Scientist: The target is a four helix bundle protein, with this sequence: MNPEAMKGRTKNFAIEIIKLCRILPKNQESKLISNQLFRAGTSVAANYRAACRARSRADFISKMGIVEEEADEGLFWLELIEELELCKNTLIPQLLKEGNEILSIVVSSINTARKNK

The starting minibinder is: MTPEERAELRERLADEEVARLSRRMRPLIKRILDRRKAAEAALAAGELPPEAYEATRAELGDLLRRAIEIYLQQRRRIRRAYAQ

The two are predicted to dock like this:
């Protein structure tokens, strides 16, 4: 997958996370989880975009490490939302699937970058 | 072991530690939220006075906030510890 396609994909992931956060219940515990999901999901897109601007292999690996970390954290919050049934919406299984795919691509990209000398 | 191989190993070990943290924290957070849900149901059924409900809600809100802070703090600590 080329970098421009992946920028679009991570941006859309962030947008869909924002949509999910808008429909979560307004009670305090759901808001606490929603705020963390929002931060993690938007950070995925922002840091992937920064990784595309990397000026060295080391810089790229560092930025992509942040993308990996934020994607994994976002999945943690999504899994909690699903397990706790905080809402029922097709966005949840869709975001879990997409988040796992993004994570796999990012991990693969890091490994490839480490092996290229 | 090359520097690149050593870095990859450290990252994998950090990932494993984060996975263990997640396995520990998820059921704790779930229990807090389940207790909140039970208190709401008890209030709605007239089985819990409003004062007791508000006290329970405040306690569980504090526990949840602390659990989230611990999770995020420990997650950052693991990443930093394995970055060297």
């Amino acid at each position: 997958m080329n970098p421009e396609a992946m920028k679009g994909r991570t941006k859309n992931f962030a947008i869909e996370i924002i949509k999910l956060c808008r429909i979560l219940p307004k009670n305090q515990e759901s808001k606490l989880i929603s705020n963390q999901l929002f931060r993690a999901g938007t950070s995925v897109a922002a840091n992937y975009r920064a990784a595309c601007r990397a000026r060295s292999r080391a810089d790229f690996i560092s930025k992509m490490g942040i993308v990996e970390e934020e994607a994994d954290e976002g999945l943690f919050w999504l899994e909690l939302i699903e397990e706790l049934e905080l809402c029922k919406n097709t966005l949840i299984p869709q975001l879990l699937k997409e988040g796992n795919e993004i994570l796999s691509i990012v991990v693969s990209s890091i490994n490839t970058a480490r092996k290229n000398k | 072991m090359t520097p690149e191989e050593r870095a990859e190993l450290r990252e994998r070990l950090a990932d494993e530690e984060v996975a263990r943290l997640s396995r520990r924290m998820r059921p704790l957070i779930k229990r807090i939220l389940d207790r909140r849900k039970a208190a709401e149901a008890a209030l709605a059924a007239g089985e819990l006075p409003p004062e007791a409900y508000e006290a329970t809600r405040a306690e569980l809100g504090d526990l949840l906030r602390r659990a989230i802070e611990i999770y995020l703090q420990q997650r950052r600590r693991i990443r930093r510890a394995y970055a060297q």

All structures and binding effects here are computed predictions, not measurements.

Could R26Q boost the binder's predicted affinity for the target?

Colleague: No, it is predicted to reduce binding sharply. R26, on the binder's first helix, forms a salt bridge with target E79 and rests against L80 and E83. The glutamine variant cannot be placed reliably, so its contacts are unknown.

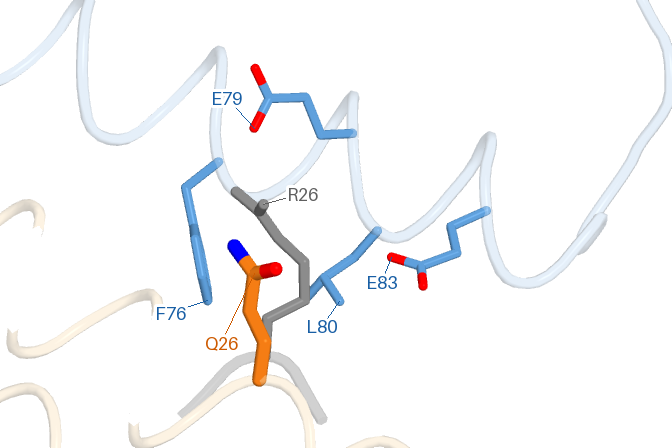
R26Q overlaid on the earlier pose near target E79, L80 and E83, with the old side chain gray, the new one orange and target residues blue. These views use one predicted model apiece and draw its polar contacts as dashes; a bond that most other predictions lack is treated as absent in the text.

Scientist: Is E11R expected to improve, impair or maintain binding?

Colleague: It is predicted to improve binding. In the first helix, E11 pairs with target R114 but sits near the like-charged E68. Arginine bridges to E68 instead, plausibly turning repulsion into attraction. This variant becomes the baseline.

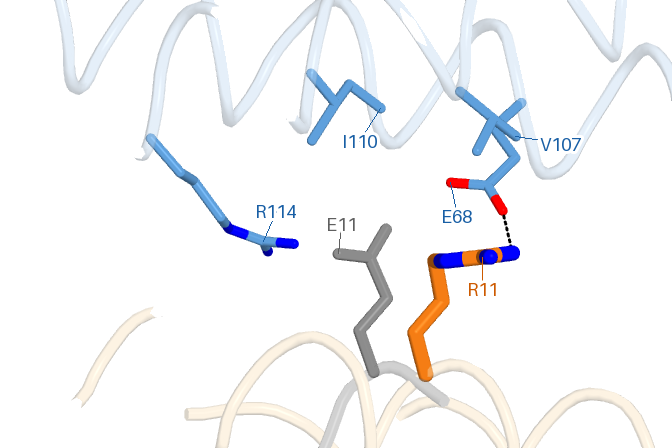
E11R beside target E68 and R114.

Scientist: How does R26A alter recognition of the target?

Colleague: Predicted recognition worsens greatly. In this baseline, R26 bridges to target E79 and E83 and lies against L80. Alanine only grazes F76 and L80, so it may surrender those contacts with too little packing in return.

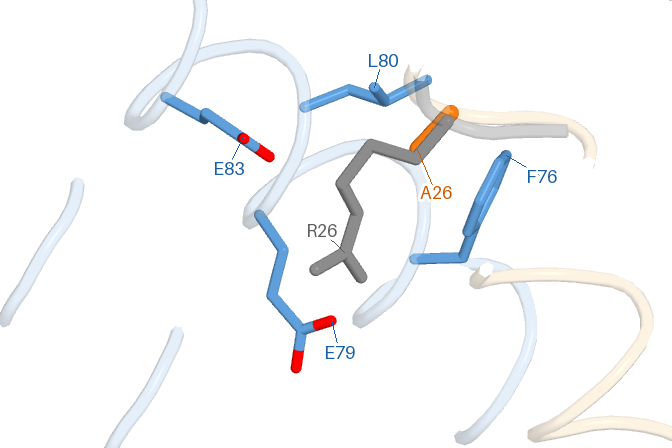
R26A with target F76, E79, L80 and E83.

Scientist: Is R11Y/R65N predicted to improve on the baseline?

Colleague: No, it is a large step backward, with no dependable pose. Tyrosine lacks the charge that pairs R11 with target E68, while R65, on the binder's second helix, only brushes target Q28 and L32 beforehand. Either substitution could be responsible.

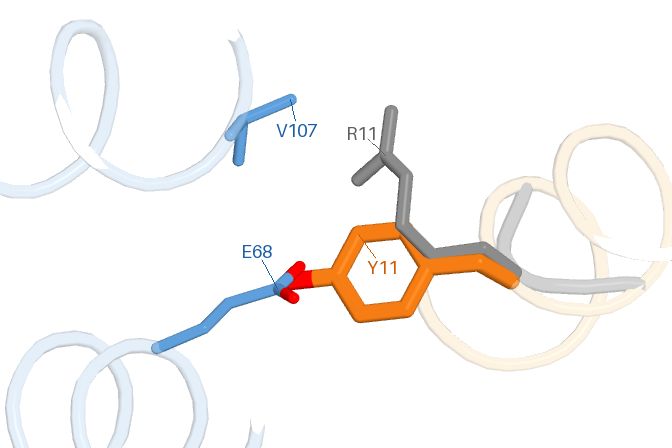
R11Y overlaid on the earlier pose near target E68 and V107.

Scientist: Could E8N strengthen predicted binding?

Colleague: No, binding is expected to stay level. E8, in the first helix, hardly reaches target N111, and asparagine only skims N111 and R114. The position seems peripheral, and E8 stays.

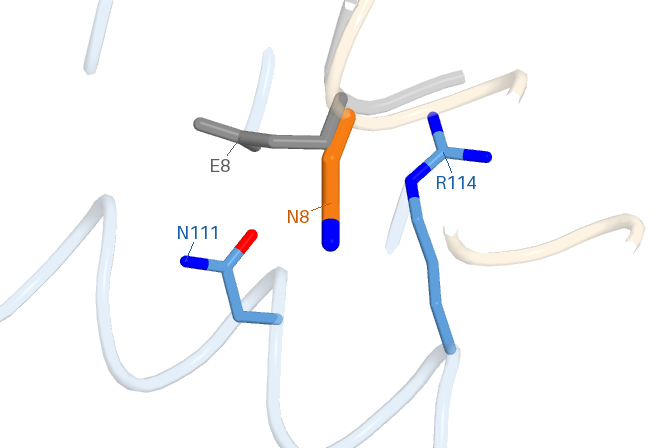
E8N near target N111 and R114.

Scientist: Is R26L/K30L expected to improve, impair or maintain binding?

Colleague: It is predicted to impair binding severely. The first helix gives up two positive charges beside target E79 and E83, where K30 also leans on E83 and L84. Leucines may suit that acidic edge poorly, but the pose is uncertain and their effects cannot be separated.

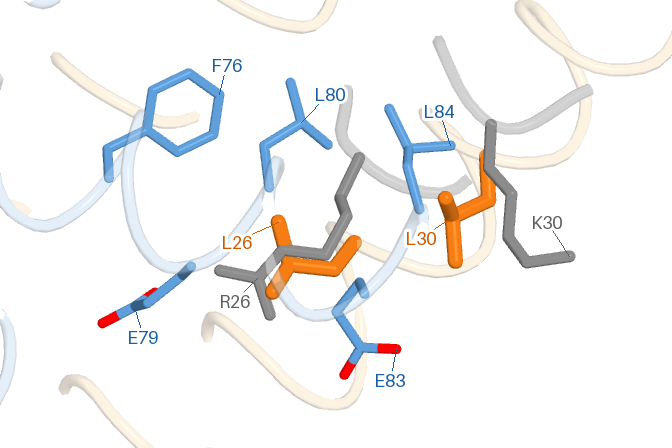
R26L/K30L with target E79, L80, E83 and L84.

Scientist: What does R65T do to recognition?

Colleague: Recognition is predicted to worsen greatly. Threonine replaces arginine's faint contact with target Q28 and L32 with a hydrogen bond to Q28, while binder K37 loses one to the backbone of target L84. These small shifts don't explain so large a drop.

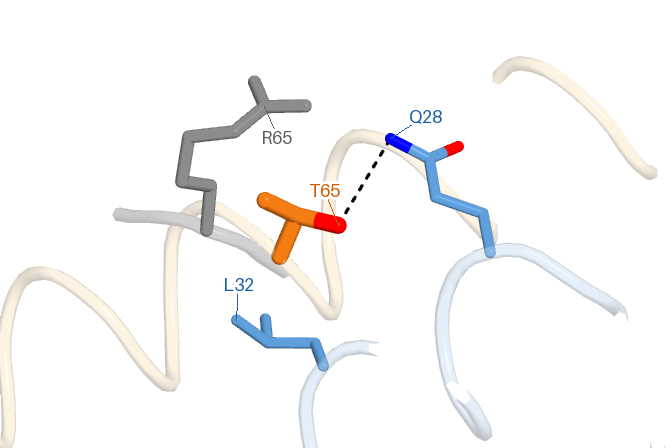
R65T beside target Q28 and L32.

Scientist: Is D15R/L64F expected to beat the baseline?

Colleague: Yes, it is an improvement, and both substitutions carry forward. In the first helix, D15 puts a negative charge near target E68, whereas arginine forms a salt bridge with it. In the second, phenylalanine keeps leucine's contacts with target E29 and L32 and also reaches I33. Better charge pairing and fuller packing could each contribute.

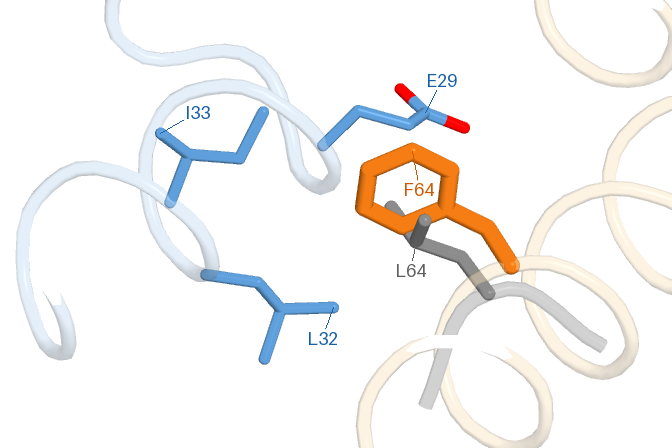
L64F against target E29, L32 and I33.

Scientist: Could K37H raise the computed affinity?

Colleague: No, predicted binding holds level. K37, in the first helix, now only brushes target L84, and histidine makes no lasting contact. There seems little to lose, and lysine stays.

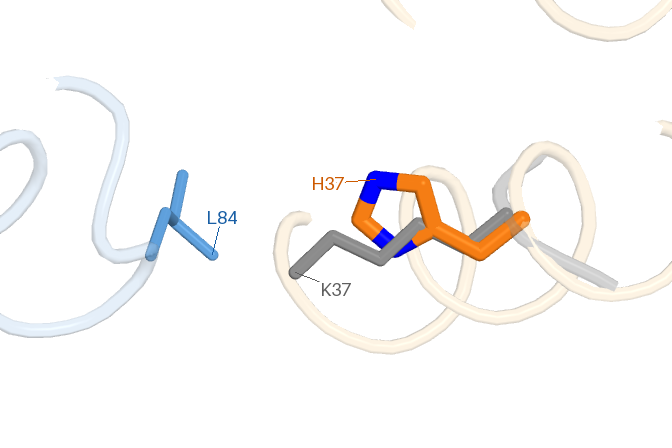
K37H near target L84.

Scientist: Does L72S help, harm or maintain predicted binding?

Colleague: It is expected to maintain binding. L72, in the second helix, rests against target Q36 and W77, while serine hydrogen bonds to Q36. That bond, with new salt bridges from binder E8 to target R114 and binder R79 to target E70, may offset the lost packing. The baseline keeps leucine.

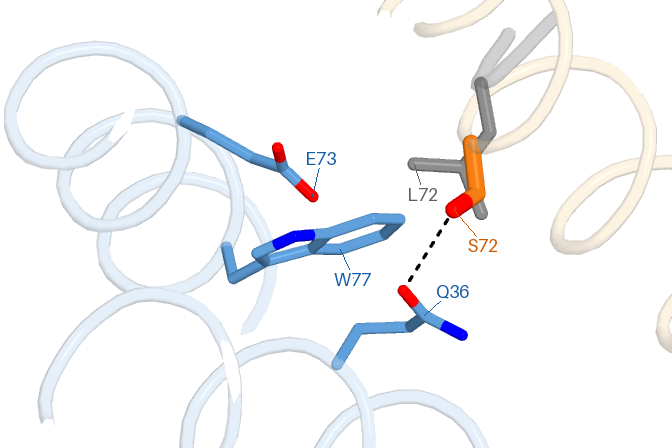
L72S with target Q36, E73 and W77.

Scientist: How does R11K affect recognition?

Colleague: Predicted recognition is essentially unchanged. Arginine pairs with target E68 and touches I110, though it lies near the positive R114. Lysine bridges to E68 and E69, suggesting that positive charge matters more here than exact shape. R11 is retained.

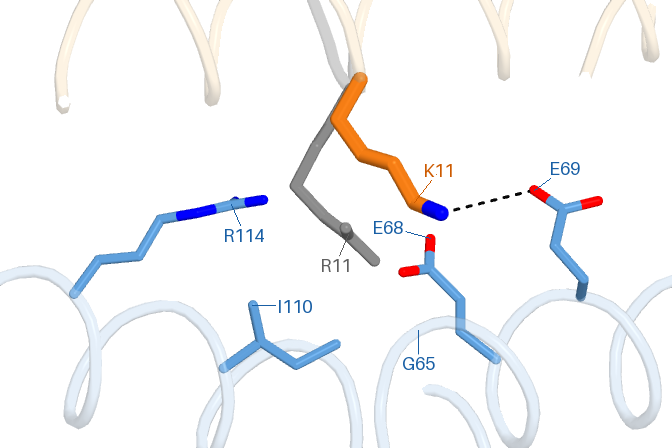
R11K among target E68, E69, I110 and R114.

Scientist: Is R57D/F64I a predicted improvement?

Colleague: No, it is a major setback. In the second helix, F64 contacts target E29, L32 and I33, but isoleucine reaches only E29. Aspartate loses R57's slight contact with target N27 and Q28, and several contacts shift elsewhere. Reduced packing at 64 is a plausible cause, though the pair doesn't isolate it.

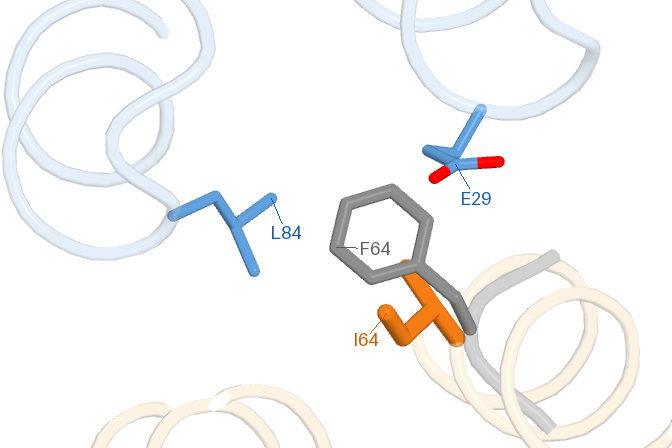
F64I near target E29 and L84, with the old binder overlaid on the new pose.

Scientist: Could I68W tighten modelled binding?

Colleague: No, it is predicted to weaken binding greatly. I68, in the second helix, sits against target W77. Tryptophan may be too bulky for that space, but no reliable pose is available to confirm this.

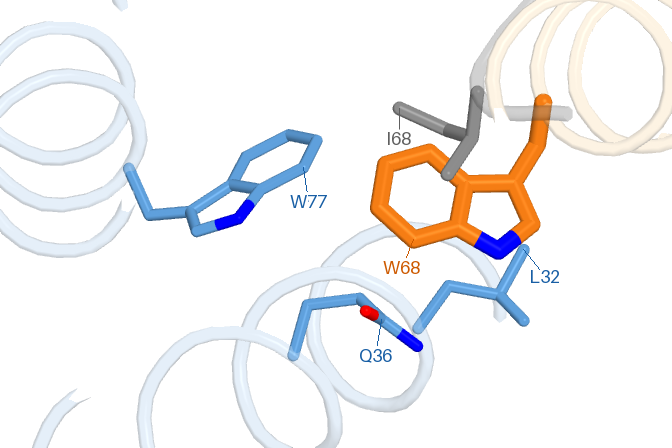
I68W with target L32, Q36 and W77.

Scientist: Would Y71R improve, impair or preserve predicted binding?

Colleague: It is expected to impair binding badly. Y71, in the second helix, nestles against target F76 and W77. Arginine keeps F76 and bridges to E73 but loses W77, and binder R75 loses its bridge to target D72. The new charge pair apparently cannot replace a ring on this aromatic patch.

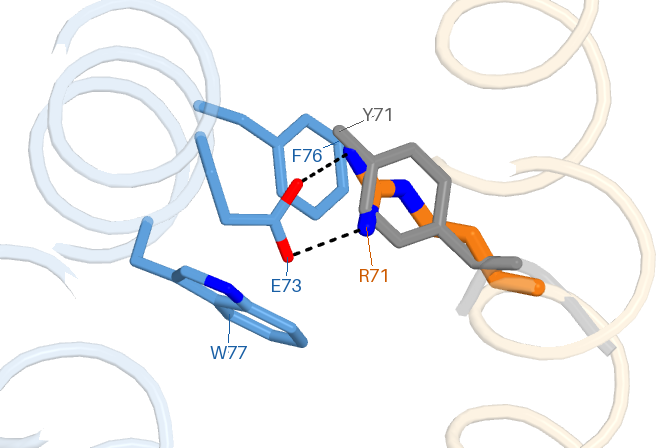
Y71R beside target E73, F76 and W77.

Scientist: How does L33Y change recognition?

Colleague: Predicted recognition improves, and Y33 joins the baseline. At this first-helix position, tyrosine keeps leucine's contacts with target E29 and L84 and extends to L86 in a loop. Binder F64 also gains contact with target L84, so the two rings may cover this patch more fully.

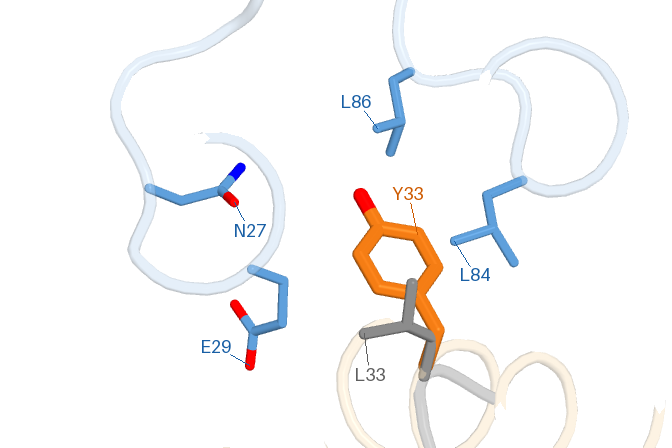
L33Y with target E29, L84 and L86.

Scientist: Is R26P/I68L predicted to outperform the baseline?

Colleague: No, it is roughly equal, and neither substitution is kept. Proline retains R26's contact with target F76 but loses the bridges to E79 and E83. Leucine at 68 keeps target W77 and adds L32, which might compensate, although binder R36 stops packing against target E29. Proline usually strains a helix, and the contacts don't fully explain its tolerance here.

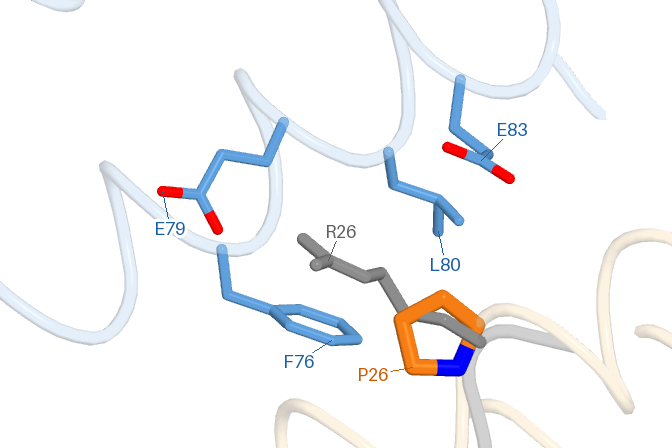
R26P near target F76, E79 and E83.

Scientist: Which variant is best overall?

Colleague: E11R/D15R/L33Y/L64F, which is predicted to bind far better than the start and has a confidently modelled interface. Its sequence is: MTPEERAELRRRLAREEVARLSRRMRPLIKRIYDRRKAAEAALAAGELPPEAYEATRAELGDLFRRAIEIYLQQRRRIRRAYAQ

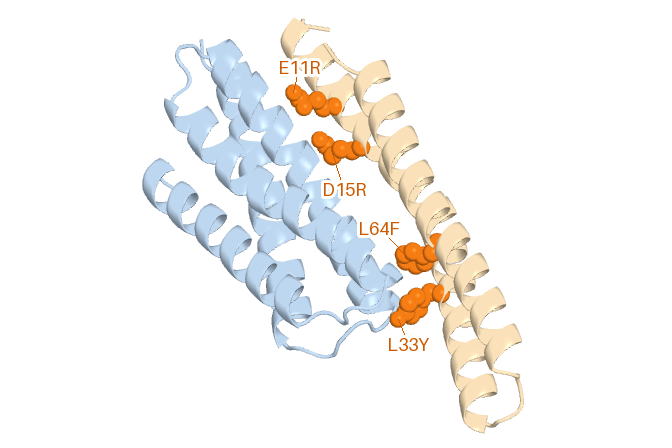
The whole final complex, with the target pale blue, the binder pale orange and the E11R/D15R/L33Y/L64F side chains as orange spheres.

Scientist: What does this target want from a binder?

Colleague: The predictions favor well-fitted hydrophobic packing bordered by positive charge. Binder Y71 meets target F76 and W77, with a medium-sized aliphatic residue at 68 alongside. Aromatic rings at binder 33 and 64 cover the patch around target E29, L32, I33, L84 and L86.

For the acidic surface, they favor arginine or lysine at binder 11 and arginine at 15, facing target E68, though the evidence for 15 and 64 comes from paired substitutions. Binder R75 and R79, never varied, pair with target E69, D72 and E73. Arginine is also the safer choice at binder 65 and 26, although the proline variant shows that the bridges from 26 are not always needed.

Binder positions 8, 37 and 72 tolerate the substitutions tried. The predictions argue against acidic residues near target E68 and, on the binder, against glutamine or alanine at 26, threonine at 65, tryptophan at 68, and trading the ring at 71 for arginine.